Mutating a minibinder against a family I36 peptidase inhibitor

The binder covers a stretch of β-sheet and neighbouring loops on its target, a protein of peptidase inhibitor family I36. This surface offers an exposed strand edge and a mix of aromatic, polar and charged side chains. All structures and binding outcomes described here come from computation, and none has been measured.

Target sequence: MRLRSALLAALGAALLTATTPASASAATGQFRYDYVTEEGYEATGFLNSPPSGRCIDLPGVGEDNPQPGHSPKNRTDAPATVFTDANCEGSSFTLRPRTGGASERLKVRSVVFN

Starting binder, 82 residues: QLSLEELAEKALEIMAKKYPDAAEVVMRRAKNDEDAVYLVGVLAYYILKGNQYVLPPPKEIKKKYSKEEIRKMIEEFIKELQ

Predicted complex (target, then binder):
């Protein structure tokens, strides 16, 4: 049985959502990043509808892990600014809402959604 | 009553529609159907329950959760999102 073959639908549902919710405190949607654990295993972190306007340290890629996160994908409705260091410090890059993403060369340890 | 693999397949189809980047991780990380079942189960659980979570590799998931627990996670996801 091939579970991979069940994913035939590339769902390009372009839904234009009206801005009726009180969404001032959170972005709607999912943010994803990849990283490598200290044990050498590949892992992936997700933020679901993260709070906006404040810095989020990405789980698993704090300063305790010598390797930062990478390959972020922003499927939220807000711009996501990612940072090389924790506490939204260091170099930054802003990912567009819904379509923003970067390769493994973009290293990330924190993010803020605006 | 669907098998565990059939439940996982159904959950993955739902996931591909609503959480395409989670489904992409299953496609990329699963080396076989058993890996996919465990990845889908944990992703299903955290999509319903978590605001922040990490997805470990399948070998770590298999150490933590029985197939029965994975089945419950998948069933709950389907129930809530289909």
């Amino acid at each position: 049985m091939r579970l991979r073959s069940a994913l035939l639908a590339a769902l390009g549902a372009a839904l234009l959502t009206a801005t009726t919710p009180a969404s001032a405190s959170a972005a709607t949607g999912q943010f994803r990043y990849d990283y490598v654990t200290e044990e050498g295993y590949e892992a992936t972190g997700f933020l679901n509808s993260p709070p906006s306007g404040r810095c989020i340290d990405l789980p698993g890629v704090g300063e305790d892990n010598p390797q930062p996160g990478h390959s972020p994908k922003n499927r939220t409705d807000a711009p996501a600014t990612v940072f090389t260091d924790a506490n939204c410090e260091g170099s930054s890059f802003t990912l567009r809402p819904r379509t923003g993403g970067a390769s493994e060369r973009l290293k990330v340890r924190s993010v803020v959604f605006n | 009553q669907l098998s565990l693999e059939e439940l996982a397949e159904k959950a993955l189809e739902i996931m591909a529609k609503k959480y395409p980047d989670a489904a992409e991780v299953v496609m990329r990380r699963a080396k076989n159907d058993e890996d996919a079942v465990y990845l889908v189960g944990v992703l299903a659980y955290y999509i319903l329950k978590g605001n922040q979570y990490v997805l470990p590799p399948p070998k770590e998931i298999k150490k933590k959760y029985s197939k029965e627990e994975i089945r419950k996670m998948i069933e709950e996801f389907i129930k809530e999102l289909q």

A short binder strand pairs with target residues Thr44 to Asn48, while the binder's second helix lies across the sheet. Each variant mutates the parent, meaning the best binder so far.

The first variant changes alanine 22 to asparagine, tyrosine 46 to asparagine and proline 56 to leucine. Ala22, in the second helix, rests on target Phe46; Tyr46, in the third, grazes target Asn48; and loop residue Pro56 has no lasting contact. Predicted affinity rises, and this becomes the parent. Asn22 adds a hydrogen bond to target Gln30, and Asn46 makes a backbone hydrogen bond with target Asn48. Either may help, but no mutation can be credited alone.

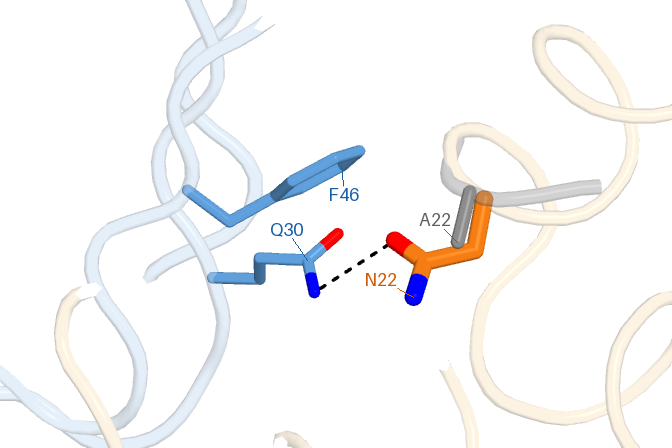
Alanine 22 (gray) to asparagine (orange), with target Gln30 and Phe46 in blue. Dashes in these pictures mark polar contacts in a single prediction; a bond that most other predictions lack is treated as absent in the text.

Valine 25 to tryptophan replaces a second-helix residue lying against target Arg32. The variant scores below the parent. Trp25 reaches target Thr44 and Phe46, but binder Arg28 loses its salt bridge to target Asp34, and binder Arg29 loses contacts with target Glu42. The bulky ring probably displaces its neighbours.

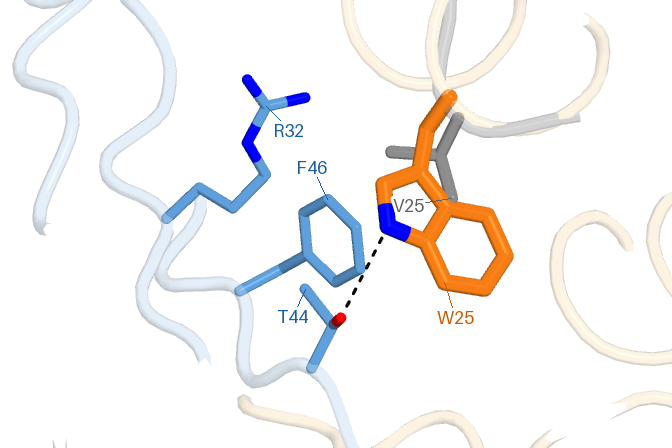
Valine 25 to tryptophan near target Arg32, Thr44 and Phe46, with the parent overlaid on the new pose.

In the same helix, aspartate 21 to asparagine alters a salt-bridge partner of target Arg75. The mutation is predicted to be deleterious. Asn21 hydrogen-bonds to target Gln30 and touches Arg32 and Arg75, but the polar amide apparently offers too little in return for the lost charge pair.

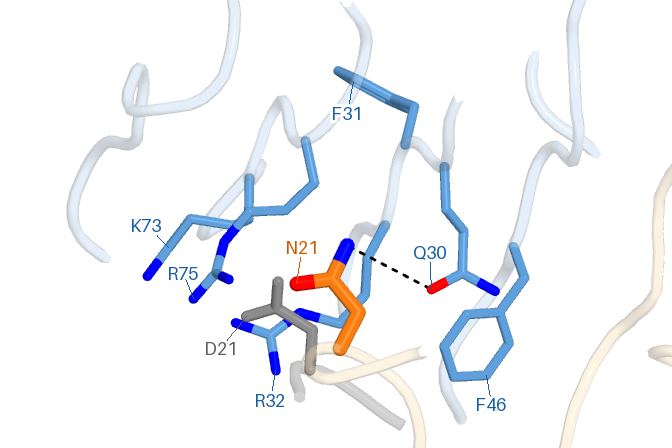
Aspartate 21 to asparagine among target Gln30, Arg32 and Arg75.

The next variant combines glycine 50 to isoleucine, glutamine 52 to leucine and leucine 55 to arginine. Loop residue Gly50 brushes target Asn48. In the strand, Gln52 contacts target Leu47, while Leu55 pairs with the backbone of target Thr44 and leans on Phe46. Predicted affinity falls sharply, and no reliable binding pose emerges. Losing a flexible glycine or placing charge beside an aromatic ring could be responsible.

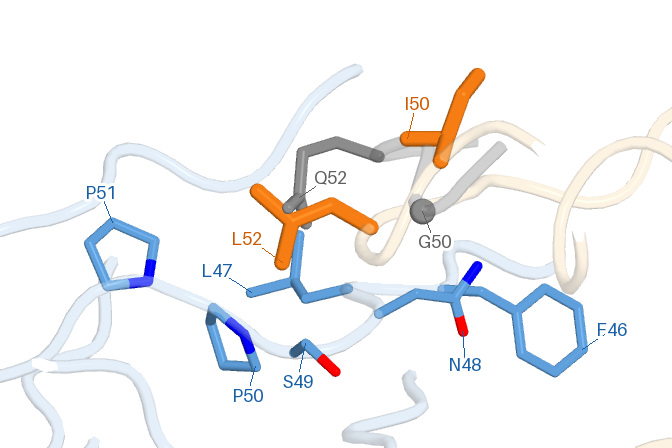
Glutamine 52 to leucine and glycine 50 to isoleucine, placed on the parent's pose near target Phe46, Leu47 and Asn48.

Aspartate 21 to leucine returns to the residue paired with target Arg75. This variant scores far above the parent and replaces it. Leu21 nestles among target Gln30, Phe31, Arg32, Lys73 and Arg75, with backbone hydrogen bonds to Gln30 and Arg32. Binder Tyr19 and Tyr53 also gain contacts. Arginine and lysine have long hydrocarbon stems, which probably explains how a positively charged patch can favor leucine over both aspartate and asparagine.

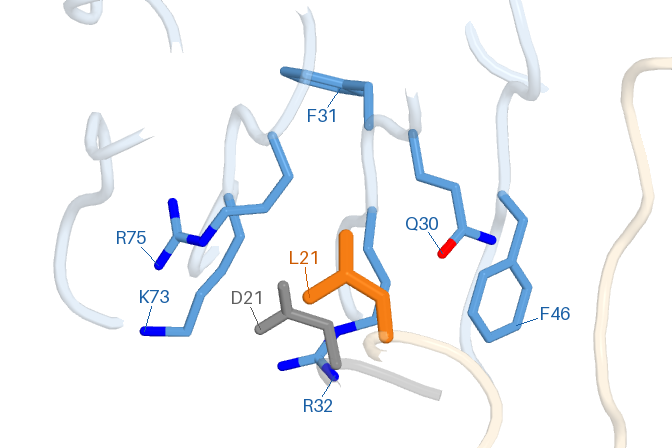
Aspartate 21 to leucine among target Gln30, Phe31, Arg32, Lys73 and Arg75.

Glutamate 24 to methionine, arginine 29 to tyrosine and asparagine 51 to serine come together. On the second helix, Glu24 forms a salt bridge with target Arg32, and Arg29 engages target Asp34, Glu42 and Thr44. Loop residue Asn51 pairs with the backbone of target Asn48. The combination is predicted to be strongly deleterious. Ser51 keeps the pairing, whereas Met24 and Tyr29 hardly reach the target, suggesting that the lost salt bridges matter.

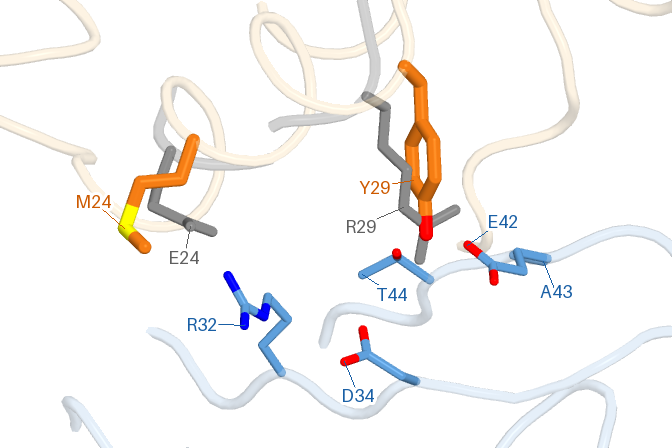
Arginine 29 to tyrosine and glutamate 24 to methionine, with target Arg32, Asp34, Glu42 and Thr44.

Tyrosine 53 to isoleucine changes a strand residue that lies against target Phe46 and Asn48 and hydrogen-bonds with both. Predicted affinity falls. Ile53 only skims target Thr44 and Phe46, and its backbone pairing is gone. The shorter, branched side chain likely cannot cover the surface that the ring does.

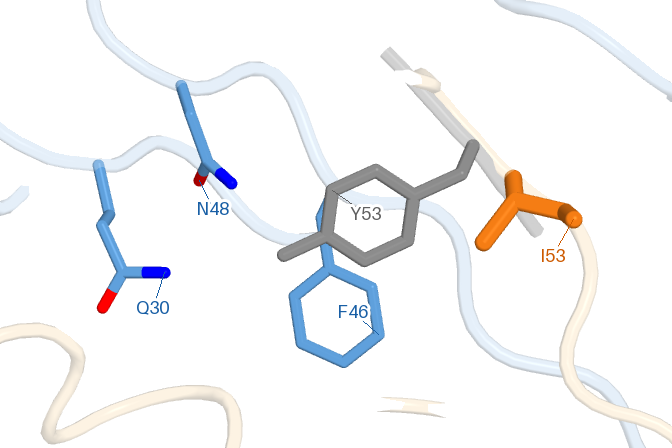
Tyrosine 53 to isoleucine beside target Gln30, Phe46 and Asn48.

Next door, glutamine 52 to isoleucine replaces a residue touching target Leu47 and Pro59. The mutation is predicted to be beneficial and is carried forward. Ile52 keeps both partners, binder Val54 and Leu55 gain packing, and binder Glu24 gains a salt bridge to target Lys73. Isoleucine is nonpolar and favors strands, so it plausibly suits this hydrophobic patch while steadying the pairing.

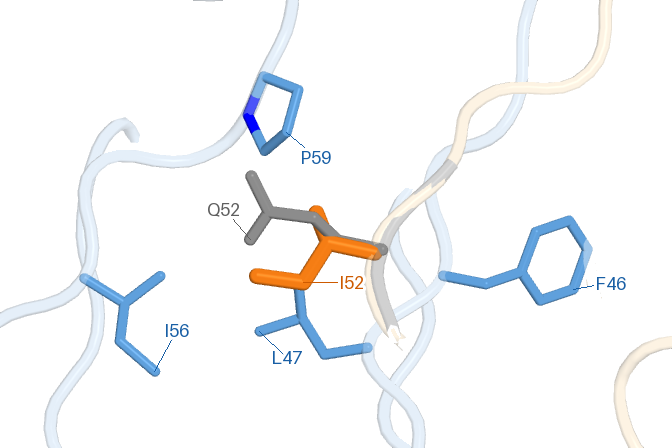
Glutamine 52 to isoleucine near target Leu47, Ile56 and Pro59, with the parent overlaid on the new pose.

Leucine 43 to phenylalanine alters a third-helix contact with target Phe46. The result scores far below the parent. Phe43 still meets that ring, but binder Arg29 loses its salt bridge to target Asp34, and the binder strand loses some packing. The larger side chain may wedge the surfaces apart.

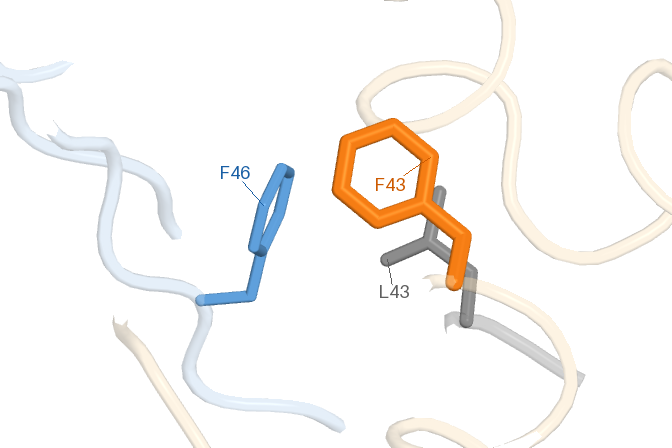
Leucine 43 to phenylalanine beside target Phe46.

Another variant changes alanine 23 to phenylalanine, aspartate 33 to valine and leucine 55 to histidine. The first two are helical positions without steady target contacts, while Leu55 holds target Thr44 and Phe46. Predicted affinity falls steeply. The binder shifts, His55 makes only glancing contact, and neighbouring Val54 loses packing. A disturbed strand is a plausible cause, though the helix mutations may contribute.

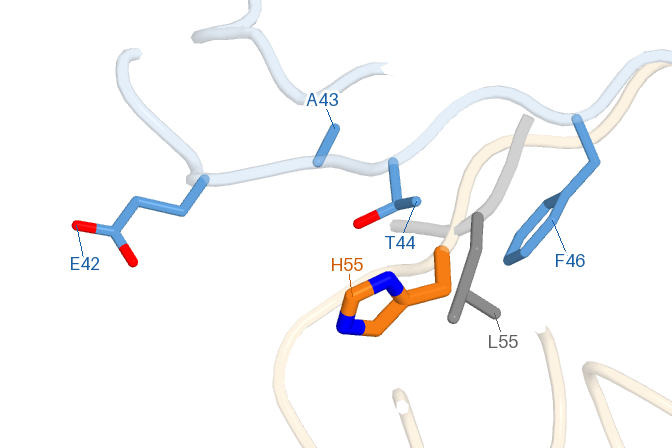
Leucine 55 to histidine, with target Glu42, Ala43, Thr44 and Phe46.

Leucine 12 to phenylalanine is tried with leucine 21 to aspartate and valine 54 to proline. Leu12, in the first helix, has no stable target partner; Leu21 fills the patch around target Phe31; and Val54 touches target Tyr35, Gly45 and Pro59. The variant scores far below the parent and cannot be placed with confidence. It undoes the favorable leucine at position 21, and proline probably distorts the strand too.

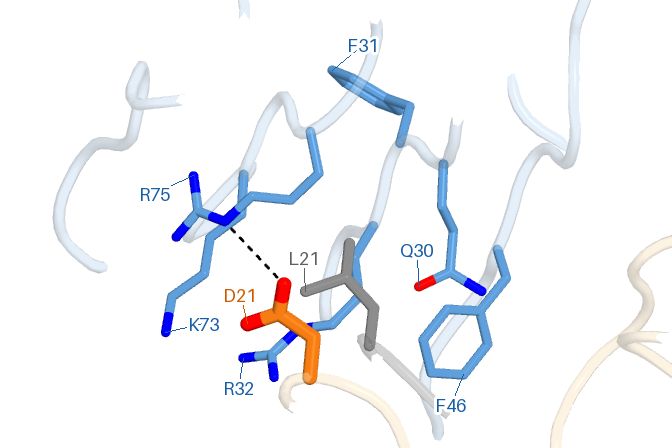
Leucine 21 to aspartate among target Gln30, Phe31, Arg32 and Arg75.

Glutamate 24 to valine changes the residue bridging target Arg32 and Lys73. Predicted affinity falls a long way, leaving no dependable pose. Valine cannot form salt bridges and is less suited to helices, and either could explain the result.

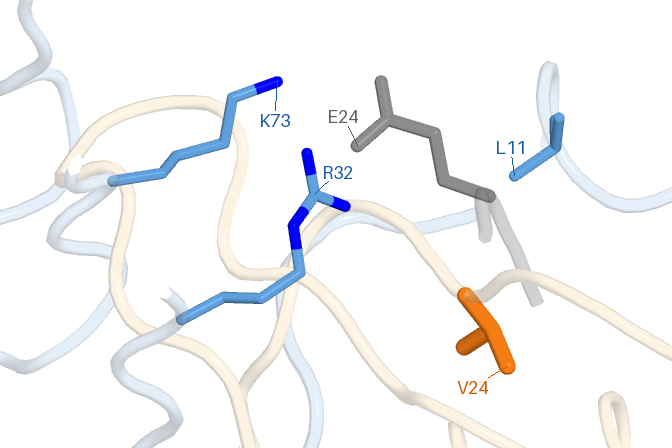
Glutamate 24 to valine, placed on the parent's pose near target Arg32 and Lys73.

Alanine 30 to glutamate affects a loop residue with no persistent target contact. It is predicted to be strongly deleterious, and the pose becomes uncertain. The interface contacts do not explain why.

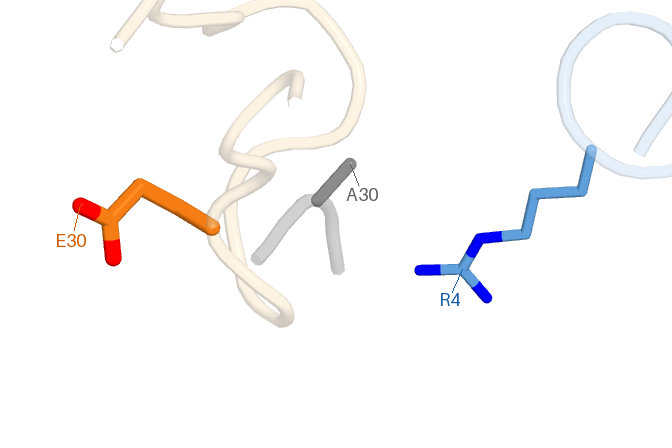
Alanine 30 to glutamate, placed on the parent's pose with target Arg4.

Leucine 21 to aspartate now accompanies tyrosine 53 to leucine and glutamate 60 to tyrosine. Leu21 occupies the patch around target Phe31, Tyr53 covers target Phe46 and Asn48, and Glu60, in the fourth helix, touches target Tyr41. Together the mutations score far below the parent. In a shifted pose, Asp21 regains its salt bridge to target Arg75, Leu53 keeps the backbone pairing, and Tyr60 still meets target Tyr41. Reduced packing at positions 21 and 53 is the likely cost.

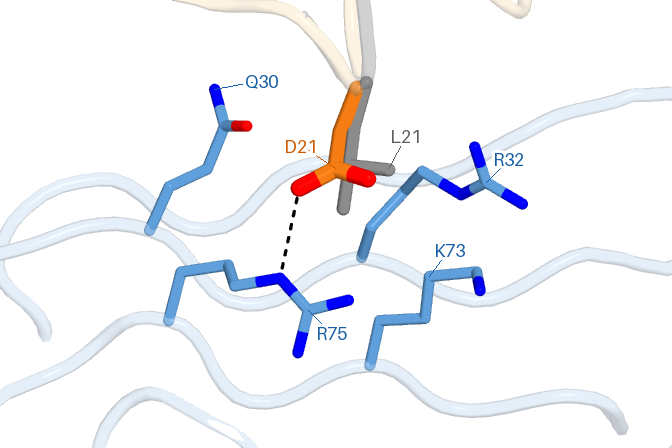
Leucine 21 to aspartate near target Gln30, Arg32, Lys73 and Arg75, with the parent overlaid on the new pose.

Leucine 21 to glycine is combined with methionine 27 to glycine and valine 54 to proline. Leu21 and Val54 sit against the patches around target Phe31 and Pro59 respectively, while Met27 has no steady contact. Predicted affinity falls greatly, with no trustworthy pose. The glycines may loosen the second helix, and proline may disrupt the strand.

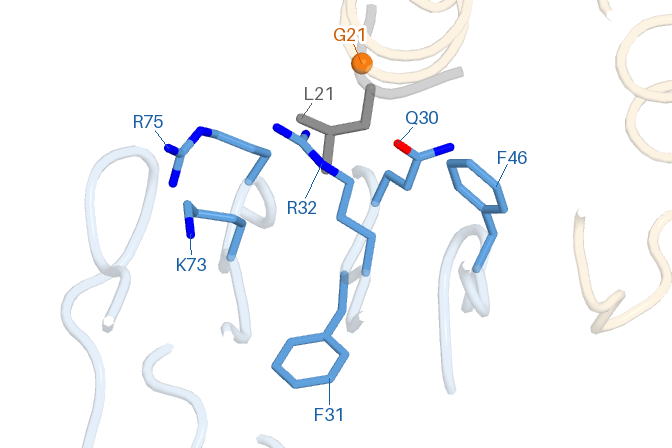
Leucine 21 to glycine among target Gln30, Phe31, Arg32 and Arg75.

Leucine 55 to lysine changes only the strand residue that holds target Thr44 and Phe46. The mutation is predicted to be highly deleterious. Lys55 merely brushes target Tyr41 and Glu42, and binder Val25 and Arg29 lose contacts. This position seems to need a nonpolar side chain, consistent with the variants carrying arginine or histidine here.

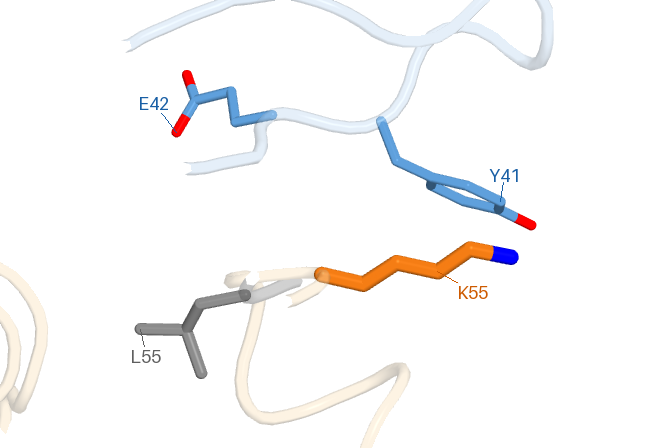
Leucine 55 to lysine near target Tyr41 and Glu42, with the parent overlaid on the new pose.

The best design carries aspartate 21 to leucine, alanine 22 to asparagine, tyrosine 46 to asparagine, glutamine 52 to isoleucine and proline 56 to leucine. It scores far above the start, with a confidently predicted interface.

Final sequence: QLSLEELAEKALEIMAKKYPLNAEVVMRRAKNDEDAVYLVGVLAYNILKGNIYVLLPPKEIKKKYSKEEIRKMIEEFIKELQ

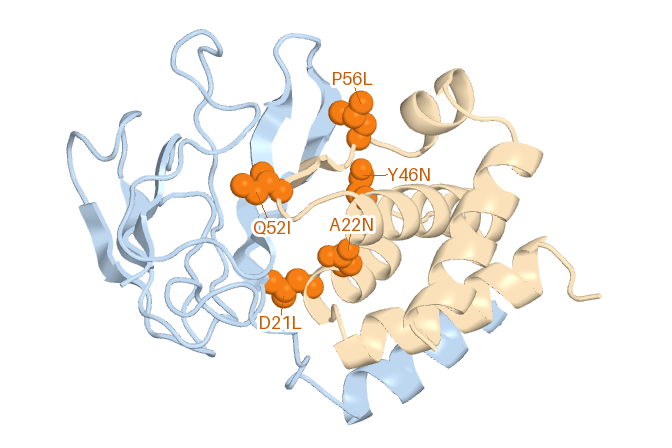
The final complex, with the target pale blue, the binder pale orange and the mutated side chains as orange spheres.

The predictions favor a binder strand paired with the target edge from Thr44 to Asn48, with aliphatic side chains at binder positions 52, 54 and 55 and tyrosine at 53. On the second helix, they favor leucine at 21 against the stems of the target's basic residues, glutamate at 24 facing target Arg32 and Lys73, and arginine at 29 facing target Asp34 and Glu42. Positions 29 and 54 are less certain, having been changed only in combinations. The predictions disfavor bulky aromatics at binder positions 25 and 43, charge at 55, glutamate at 30 and, more tentatively, proline in the strand or glycine in the helix.